Q: What surface does this minibinder cover on its target, a DUF177 domain-containing protein from Eubacterium?
Target sequence: MLIDLSTLISDNSKTCTVDTEIEAKTFDINGFKYPYEDGKVNILFKCEDGKLKIIGQIKATIIMLCDRCLSDVKKQFDIAYNNEIDMNETGLQTGADEEYPFIEDKQFCTEQFVYNEILTRLPMKVLCKEDCKGLCPKCGKNLNDGSCNCERAEIDPRMSKFQDVFNQFKEV
Starting binder: SKKRRRLILAKQIIQKFKNFARKKGQPIDYGDDEEGSIYKLISRFVEEDRFPSDEELEELYKEYKKLINQ

This is the structural model for those sequences.
Amino acid sequence: MLIDLSTLISDNSKTCTVDTEIEAKTFDINGFKYPYEDGKVNILFKCEDGKLKIIGQIKATIIMLCDRCLSDVKKQFDIAYNNEIDMNETGLQTGADEEYPFIEDKQFCTEQFVYNEILTRLPMKVLCKEDCKGLCPKCGKNLNDGSCNCERAEIDPRMSKFQDVFNQFKEV
Amino acid sequence: SKKRRRLILAKQIIQKFKNFARKKGQPIDYGDDEEGSIYKLISRFVEEDRFPSDEELEELYKEYKKLINQ
Repeated sequence: MLIDLSTLISDNSKTCTVDTEIEAKTFDINGFKYPYEDGKVNILFKCEDGKLKIIGQIKATIIMLCDRCLSDVKKQFDIAYNNEIDMNETGLQTGADEEYPFIEDKQFCTEQFVYNEILTRLPMKVLCKEDCKGLCPKCGKNLNDGSCNCERAEIDPRMSKFQDVFNQFKEV
Repeated sequence: SKKRRRLILAKQIIQKFKNFARKKGQPIDYGDDEEGSIYKLISRFVEEDRFPSDEELEELYKEYKKLINQ
């Protein structure tokens, strides 16, 4: 959704409020798509003396994948944004500014805002649970659901040489 | 703001690498120290302000597998 800030910026006595659902169906990173389960954004815009104040809240749930076992993981975000932008000290009066990719030609892009704020808060490790056992590297069984025969083949230290050679052939 | 852009790029590269590893059938396994190790693997791309190529992703994956095998 694009929000025109032109009149707000020219009229210092007004505010603008947006309260909407996130329109995108997926949160996209480099072509990989993570479904939104839900998402809402609300934003208050206030312009005074050439300064644009943006007060926003993003509440979203994104379905991601566990980094160890690939099961679905619901990641909840509750993001508070509060910033004051001096329009005369940015490129935003003449078009765009790299620091604020969600504003161009005095148009505010909610999708770009949500993307930017969620991405900066995305955890580096996504696990279904803290002690996730992951997948068996040999057969792909989810070890959280039980064991497989591959684990019982743990090697006597005197036999580890054979396992190392075997693993080299499997790692193609 | 340069620091924020570098953080964003790092997260994008990490996610791209995670997806590459998933397609290889072995997800990235994070131990206590692996998050720092993954940053080290990708740090040059952040410094160069670019994404790894498919060939570079393959090289990162081979290096990652050495790390998890100790």

A: Mainly through its first helix, it covers the target's helical stretch from Tyr115 to Thr120, strand residues such as Ile29 and Phe32, and loops carrying Asn30, Asp67, Glu98, Glu99 and Met124. All structures and outcomes here are computed predictions, untested by experiment.

Q: With the starting binder as the baseline, what does Lys18→Leu do?

A: Lys18, in the first helix, forms a salt bridge with target Asp67 and a hydrogen bond to the backbone of Met124. The variant scores below the baseline and has no reliable pose. Leucine's side chain can make neither interaction, which probably explains the drop.

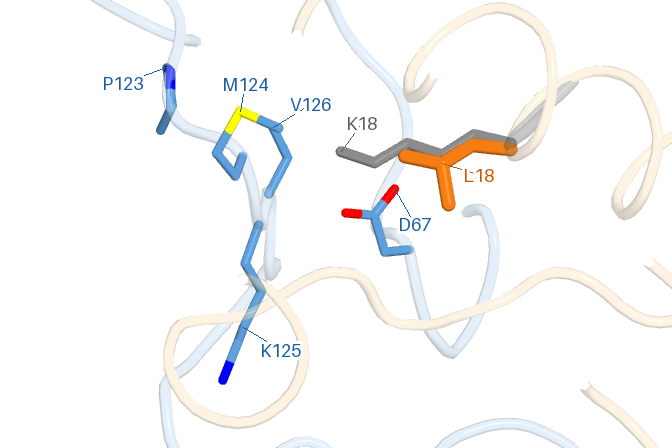
Lys18→Leu overlaid on the earlier pose near Asp67 and Met124, with the old side chain gray, the new one orange and target residues blue. Dashes in these pictures mark polar contacts in a single prediction; the description keeps to bonds found in a majority of the models.

Q: What about Lys65→Arg?

A: Lys65, in the third helix, has no lasting contact with the target. The variant scores level with the baseline. Arginine finds no steady partner either, as might be expected of a conservative change away from the interface.

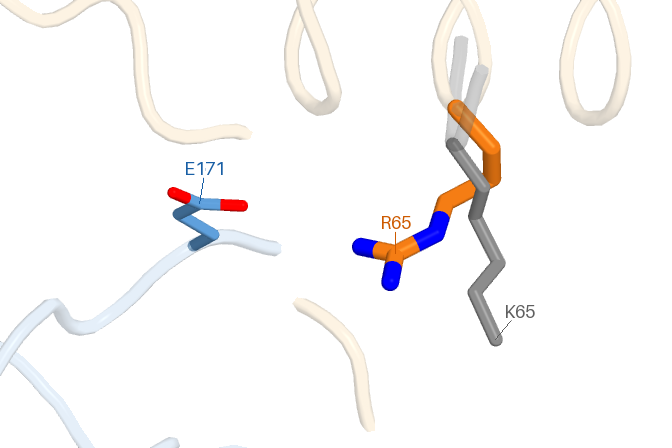
Lys65→Arg, with target Glu171.

Q: And Glu35→Trp with Tyr39→Arg?

A: Glu35, in a loop, and Tyr39, in the second helix, both rest against target Met124. The prediction is essentially unchanged. Tryptophan keeps that contact while arginine only grazes the methionine, so these positions appear tolerant.

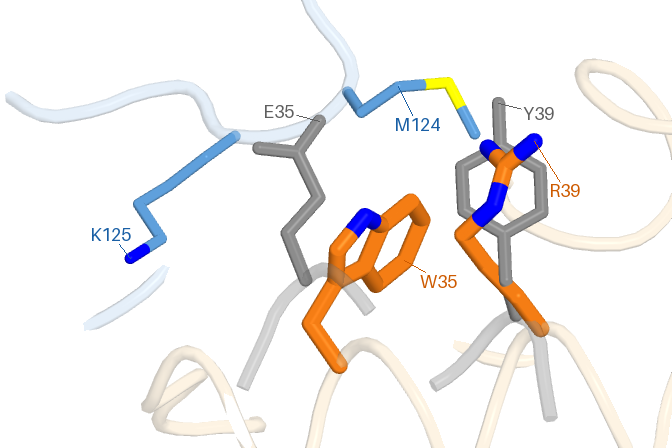
Glu35→Trp and Tyr39→Arg beside target Met124 and Lys125.

Q: How does Tyr30→Lys with Glu35→Phe fare?

A: Both loop residues touch target Met124, and Tyr30 also hydrogen-bonds to its backbone and lies against Lys125. This pair comes out behind in the prediction, with no dependable pose. Since position 35 accepted tryptophan, suspicion falls on trading Tyr30's ring for a positive charge near target Lys125, though neither substitution is tested alone.

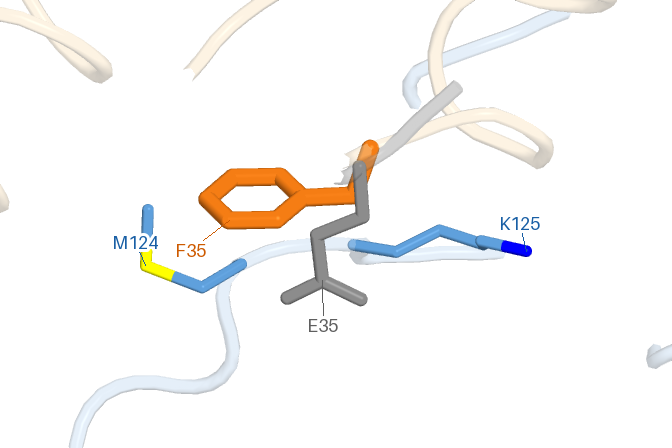
Glu35→Phe overlaid on the earlier pose near target Met124 and Lys125.

Q: What happens with Phe51→Ile?

A: Phe51, in a loop, leans on target Asn30. The variant scores about even with the baseline. Isoleucine loses that contact, and binder Asp29 stops packing against target Arg68, so neither contact seems to contribute much.

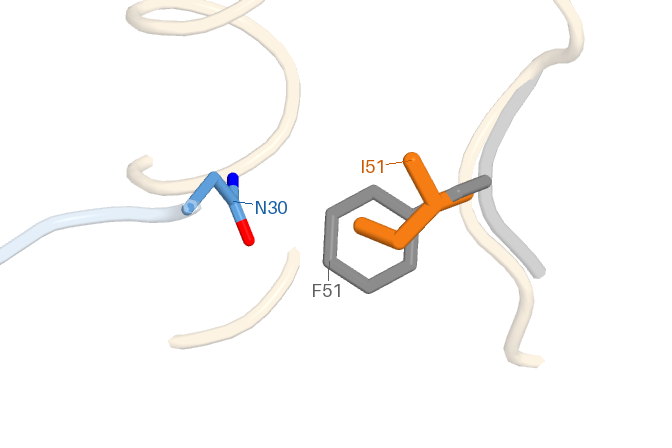
Phe51→Ile near target Asn30.

Q: And Ser1→Leu with Lys18→Arg?

A: Ser1, at the binder's tip, touches target Glu99, while Lys18 bonds to Asp67 and the Met124 backbone. Together the substitutions score below the baseline, and no pose is convincing. Arginine keeps the charge, but its broader end may fit poorly between those partners. Leu1 could also be responsible.

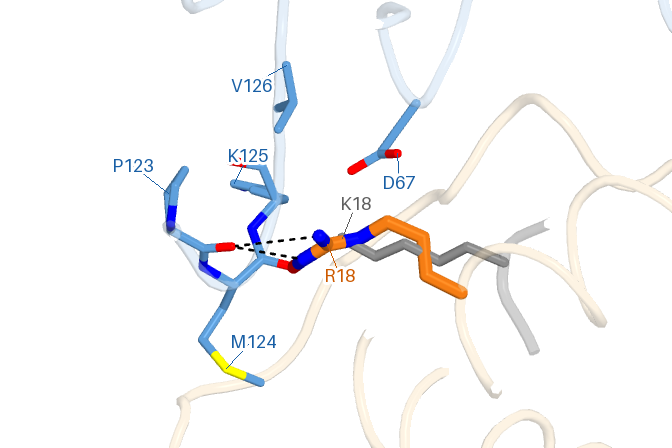
Lys18→Arg near target Asp67 and Met124.

Q: What does Arg4→Tyr do?

A: Arg4, early in the first helix, forms a salt bridge with target Glu117 and touches Thr120, but sits near the like charge of Arg121. The variant comes out far ahead in the prediction and becomes the baseline. Tyrosine nestles against target Glu99, Pro101, Phe102, Asn116 and Thr120, hydrogen-bonds to Glu117, and makes a backbone hydrogen bond with Glu99. Binder Ile8 loses touch with Thr120. The ring probably fills a partly hydrophobic pocket, keeping a polar link while removing the repulsion.

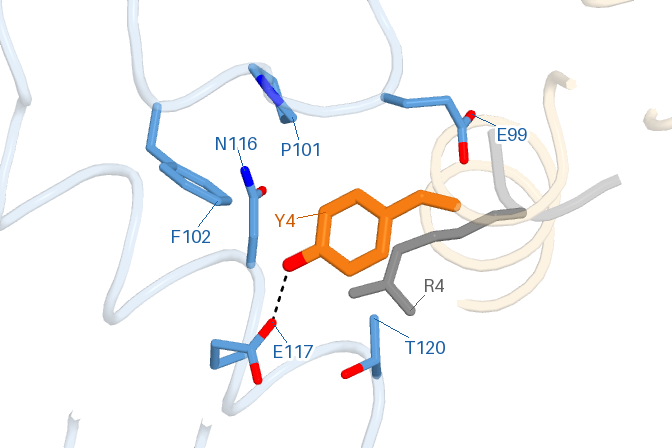
Arg4→Tyr among target Glu99, Pro101, Phe102, Asn116, Glu117 and Thr120.

Q: How about Arg5→Tyr with Asn19→His?

A: Both lie in the first helix. Arg5 has a salt bridge to target Glu98 and a backbone hydrogen bond with Glu99, while Asn19 touches Phe32. The pair scores above the baseline and is carried forward. Tyr5 gives up the salt bridge but keeps the backbone bond and packs against Glu98, and His19 stays on Phe32. Binder Gln15 trades target Tyr34 for Leu122. Either ring might offer a better packing surface, but their contributions cannot be separated.

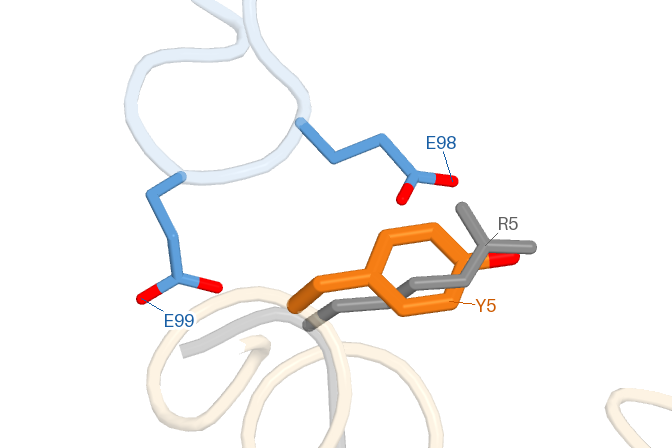
Arg5→Tyr beside target Glu98 and Glu99.

Q: What about Gly31→Ala?

A: This loop glycine only brushes target Lys125. The prediction hardly moves. Alanine makes no steady contact, although binder Tyr30 now rests on Lys125. The loop seems to have room for a methyl group without benefiting from it.

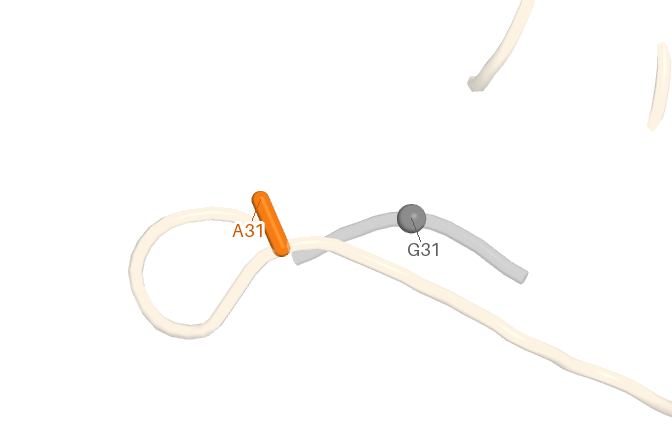
Gly31→Ala, with no target residue close enough to draw.

Q: And Lys2→Leu with Lys11→Ile?

A: Lys2, just before the first helix, forms a salt bridge with target Glu98. Lys11, within it, lies along Leu119 and Thr120 and hydrogen-bonds to the Leu122 backbone. The variant scores far below the baseline. Leu2 merely grazes Glu99, and Ile11 keeps the packing without the hydrogen bond. Binder Lys3 and Tyr5 also lose their backbone bonds with Glu99, and binder Gln12 its bond to Tyr115. Removing both amino groups probably loosens the helix's hold, though their shares are unknown.

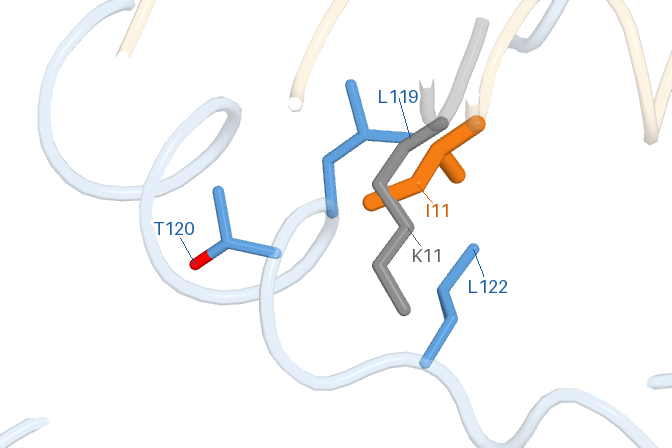
Lys11→Ile beside target Leu119, Thr120 and Leu122.

Q: What comes of Tyr5→Gln with Lys11→Arg?

A: Tyr5 rests on target Glu98 and bonds through its backbone with Glu99, while Lys11 contacts Leu119, Thr120 and the Leu122 backbone. The prediction puts this variant behind. Gln5 still touches Glu98 and bonds to its backbone, but the Glu99 link is gone. Arg11 retains Leu119 and the Leu122 bond but leaves Thr120. Either loss could account for the result.

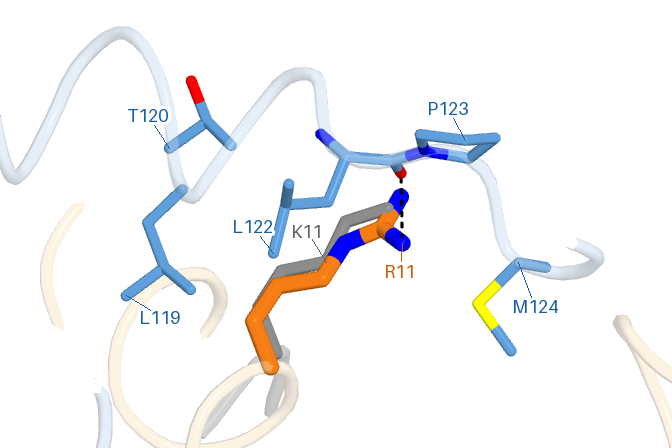
Lys11→Arg near target Leu119, Thr120 and Leu122.

Q: And Tyr4→Glu with Ile38→Arg?

A: Tyr4 occupies the pocket by target Pro101 and Phe102 and bonds to Glu117. Ile38, in the second helix, sits against Met124. This variant comes out far behind in the prediction. The pose shifts, Glu4 faces the like charge of Glu117, and Arg38 has no steady contact. Binder Lys11 finds new partners, but the backbone bonds with target Glu99 disappear. An emptied pocket and charge repulsion are plausible causes, and losing Ile38 may add to them.

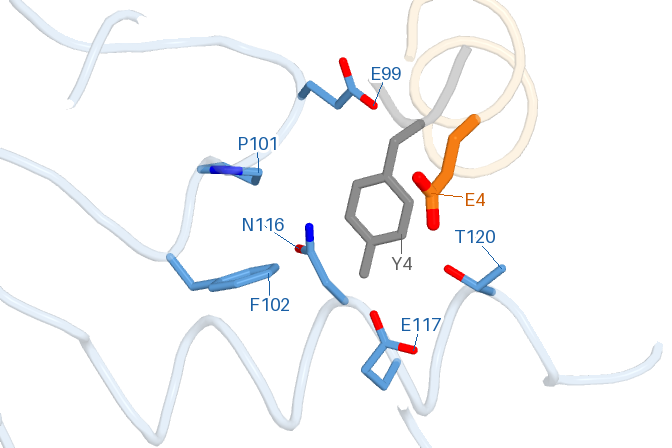
Tyr4→Glu among target Glu99, Pro101, Phe102 and Glu117.

Q: What does Glu35→Asp do?

A: Glu35 reaches from its loop to target Met124. The variant scores on a par with the baseline. The shorter aspartate loses that contact and the pose shifts, again suggesting that little depends on this side chain.

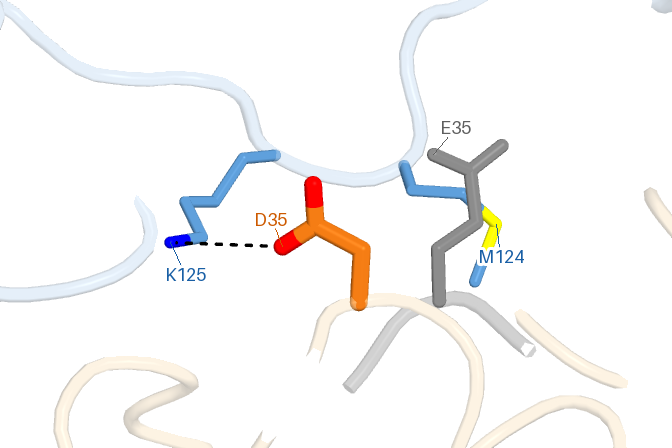
Glu35→Asp near target Met124 and Lys125.

Q: How does Arg22→Met with Phe51→Leu fare?

A: Arg22, in the first helix, has a salt bridge to target Asp67, a hydrogen bond to Tyr34, and packing against Leu65 and Leu70. Phe51 now only skims Asn30. Neither design comes out ahead. Met22 lies against target Asp67 and Phe166, and Leu51 still skims Asn30. Binder His19 and Lys23 also meet Phe166, and Lys23 makes a backbone bond with target Gln163. These new contacts may offset the lost ones.

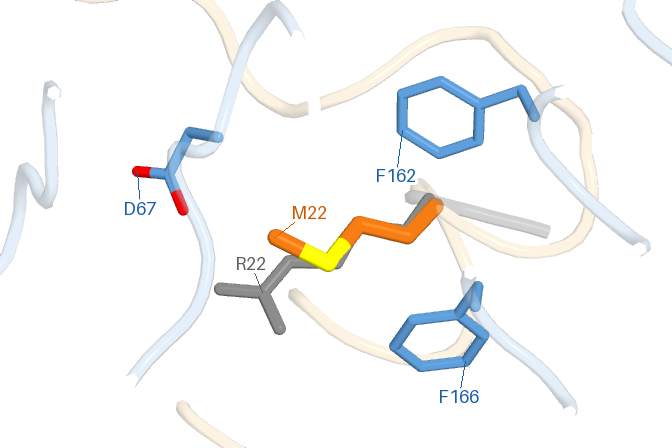
Arg22→Met near target Asp67, Phe162 and Phe166, with the old binder overlaid on the new pose.

Q: What about Gln12→Phe?

A: Gln12, midway along the first helix, hydrogen-bonds to target Tyr115, touches Leu119 and makes a backbone hydrogen bond with Asn30. The variant scores far below the baseline and yields no trustworthy pose. Phenylalanine cannot replace the amide's hydrogen bonding, and its ring may be too bulky here.

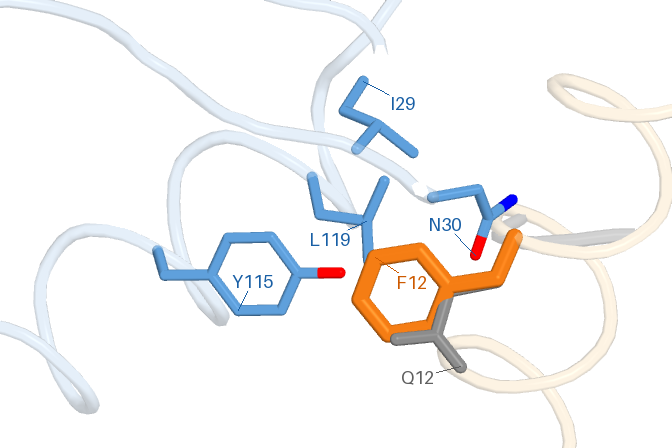
Gln12→Phe overlaid on the earlier pose among target Ile29, Asn30, Tyr115 and Leu119.

Q: And Glu34→Thr?

A: This loop glutamate has no consistent partner on the target. The result is a tie with the baseline. Threonine has none either. Binder Tyr30 gains contact with target Asp67 and Lys125 while binder Asp29 leaves Arg68, apparently a minor rearrangement.

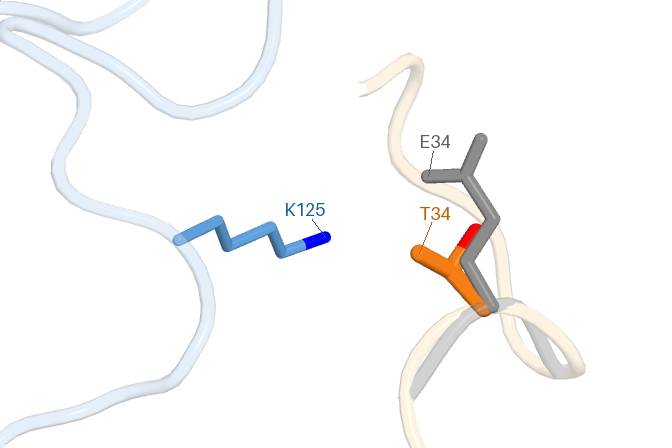
Glu34→Thr, with target Lys125.

Q: What happens with Lys18→Gln?

A: Lys18 still links target Asp67 and the Met124 backbone. The variant comes out behind in the prediction. Glutamine keeps the backbone bond but cannot form the salt bridge. Binder Gln12 also loses its bond to target Tyr115, and binder Arg22 exchanges target Tyr34 for Phe162 and Phe166. Taken with the leucine and arginine variants, this suggests that the site favors lysine's charge, and perhaps its slim shape too.

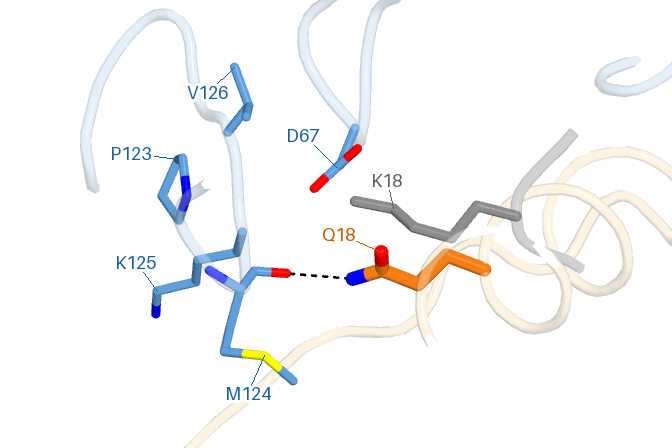
Lys18→Gln near target Asp67 and Met124.

Q: And Lys16→Asp?

A: Lys16, in the first helix, makes only glancing contact with target Asn30. The variant scores above the baseline and replaces it. Aspartate hydrogen-bonds to Asn30, its short carboxylate probably being well placed to accept a bond from that residue. Binder Tyr30 gains contact with target Asp67, while binder Glu35 and Tyr39 come away from Met124.

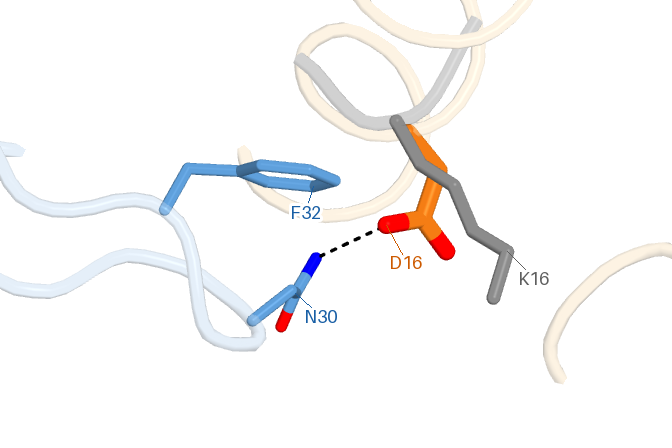
Lys16→Asp beside target Asn30 and Phe32.

Q: Which design is best overall?

A: The one carrying Arg4→Tyr, Arg5→Tyr, Lys16→Asp and Asn19→His. It scores far above the starting binder, and its interface is predicted with confidence.
Final sequence: SKKYYRLILAKQIIQDFKHFARKKGQPIDYGDDEEGSIYKLISRFVEEDRFPSDEELEELYKEYKKLINQ

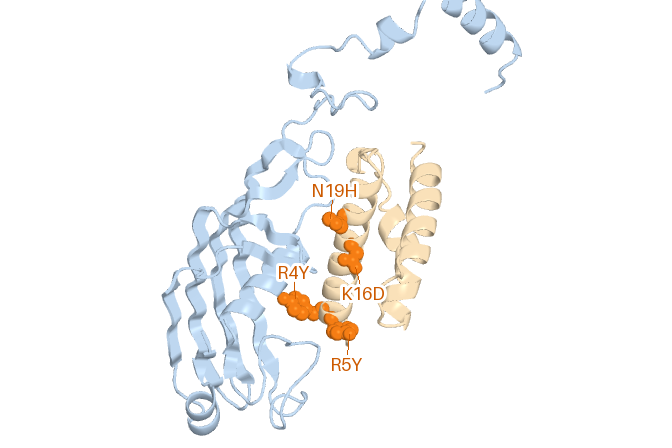
The final complex, with the target pale blue, the binder pale orange and side chains that differ from the start as orange spheres.

Q: What does this target want from a binder?

A: The predictions favor a first helix that combines ring packing with well-placed polar groups. The clearest gain is tyrosine at position 4, against target Pro101 and Phe102 and bonded to Glu117. They also favor Gln12 for bonding to target Tyr115, Asp16 for target Asn30, and Lys18 between target Asp67 and the Met124 backbone.

Evidence from paired substitutions is less certain. It points to binder Tyr5 and Lys2 by target Glu98, Lys11 reaching the target's Leu122 backbone, His19 on target Phe32, and Tyr30 and Ile38 against target Met124. Binder positions 22, 31, 34, 35, 39, 51 and 65 tolerate the changes tried.

The predictions argue against replacing Gln12 or Lys18 with hydrophobic residues, neutralizing Lys18, or stripping the charges from Lys2 and Lys11 together. An acid at position 4, facing target Glu117, is probably also best avoided.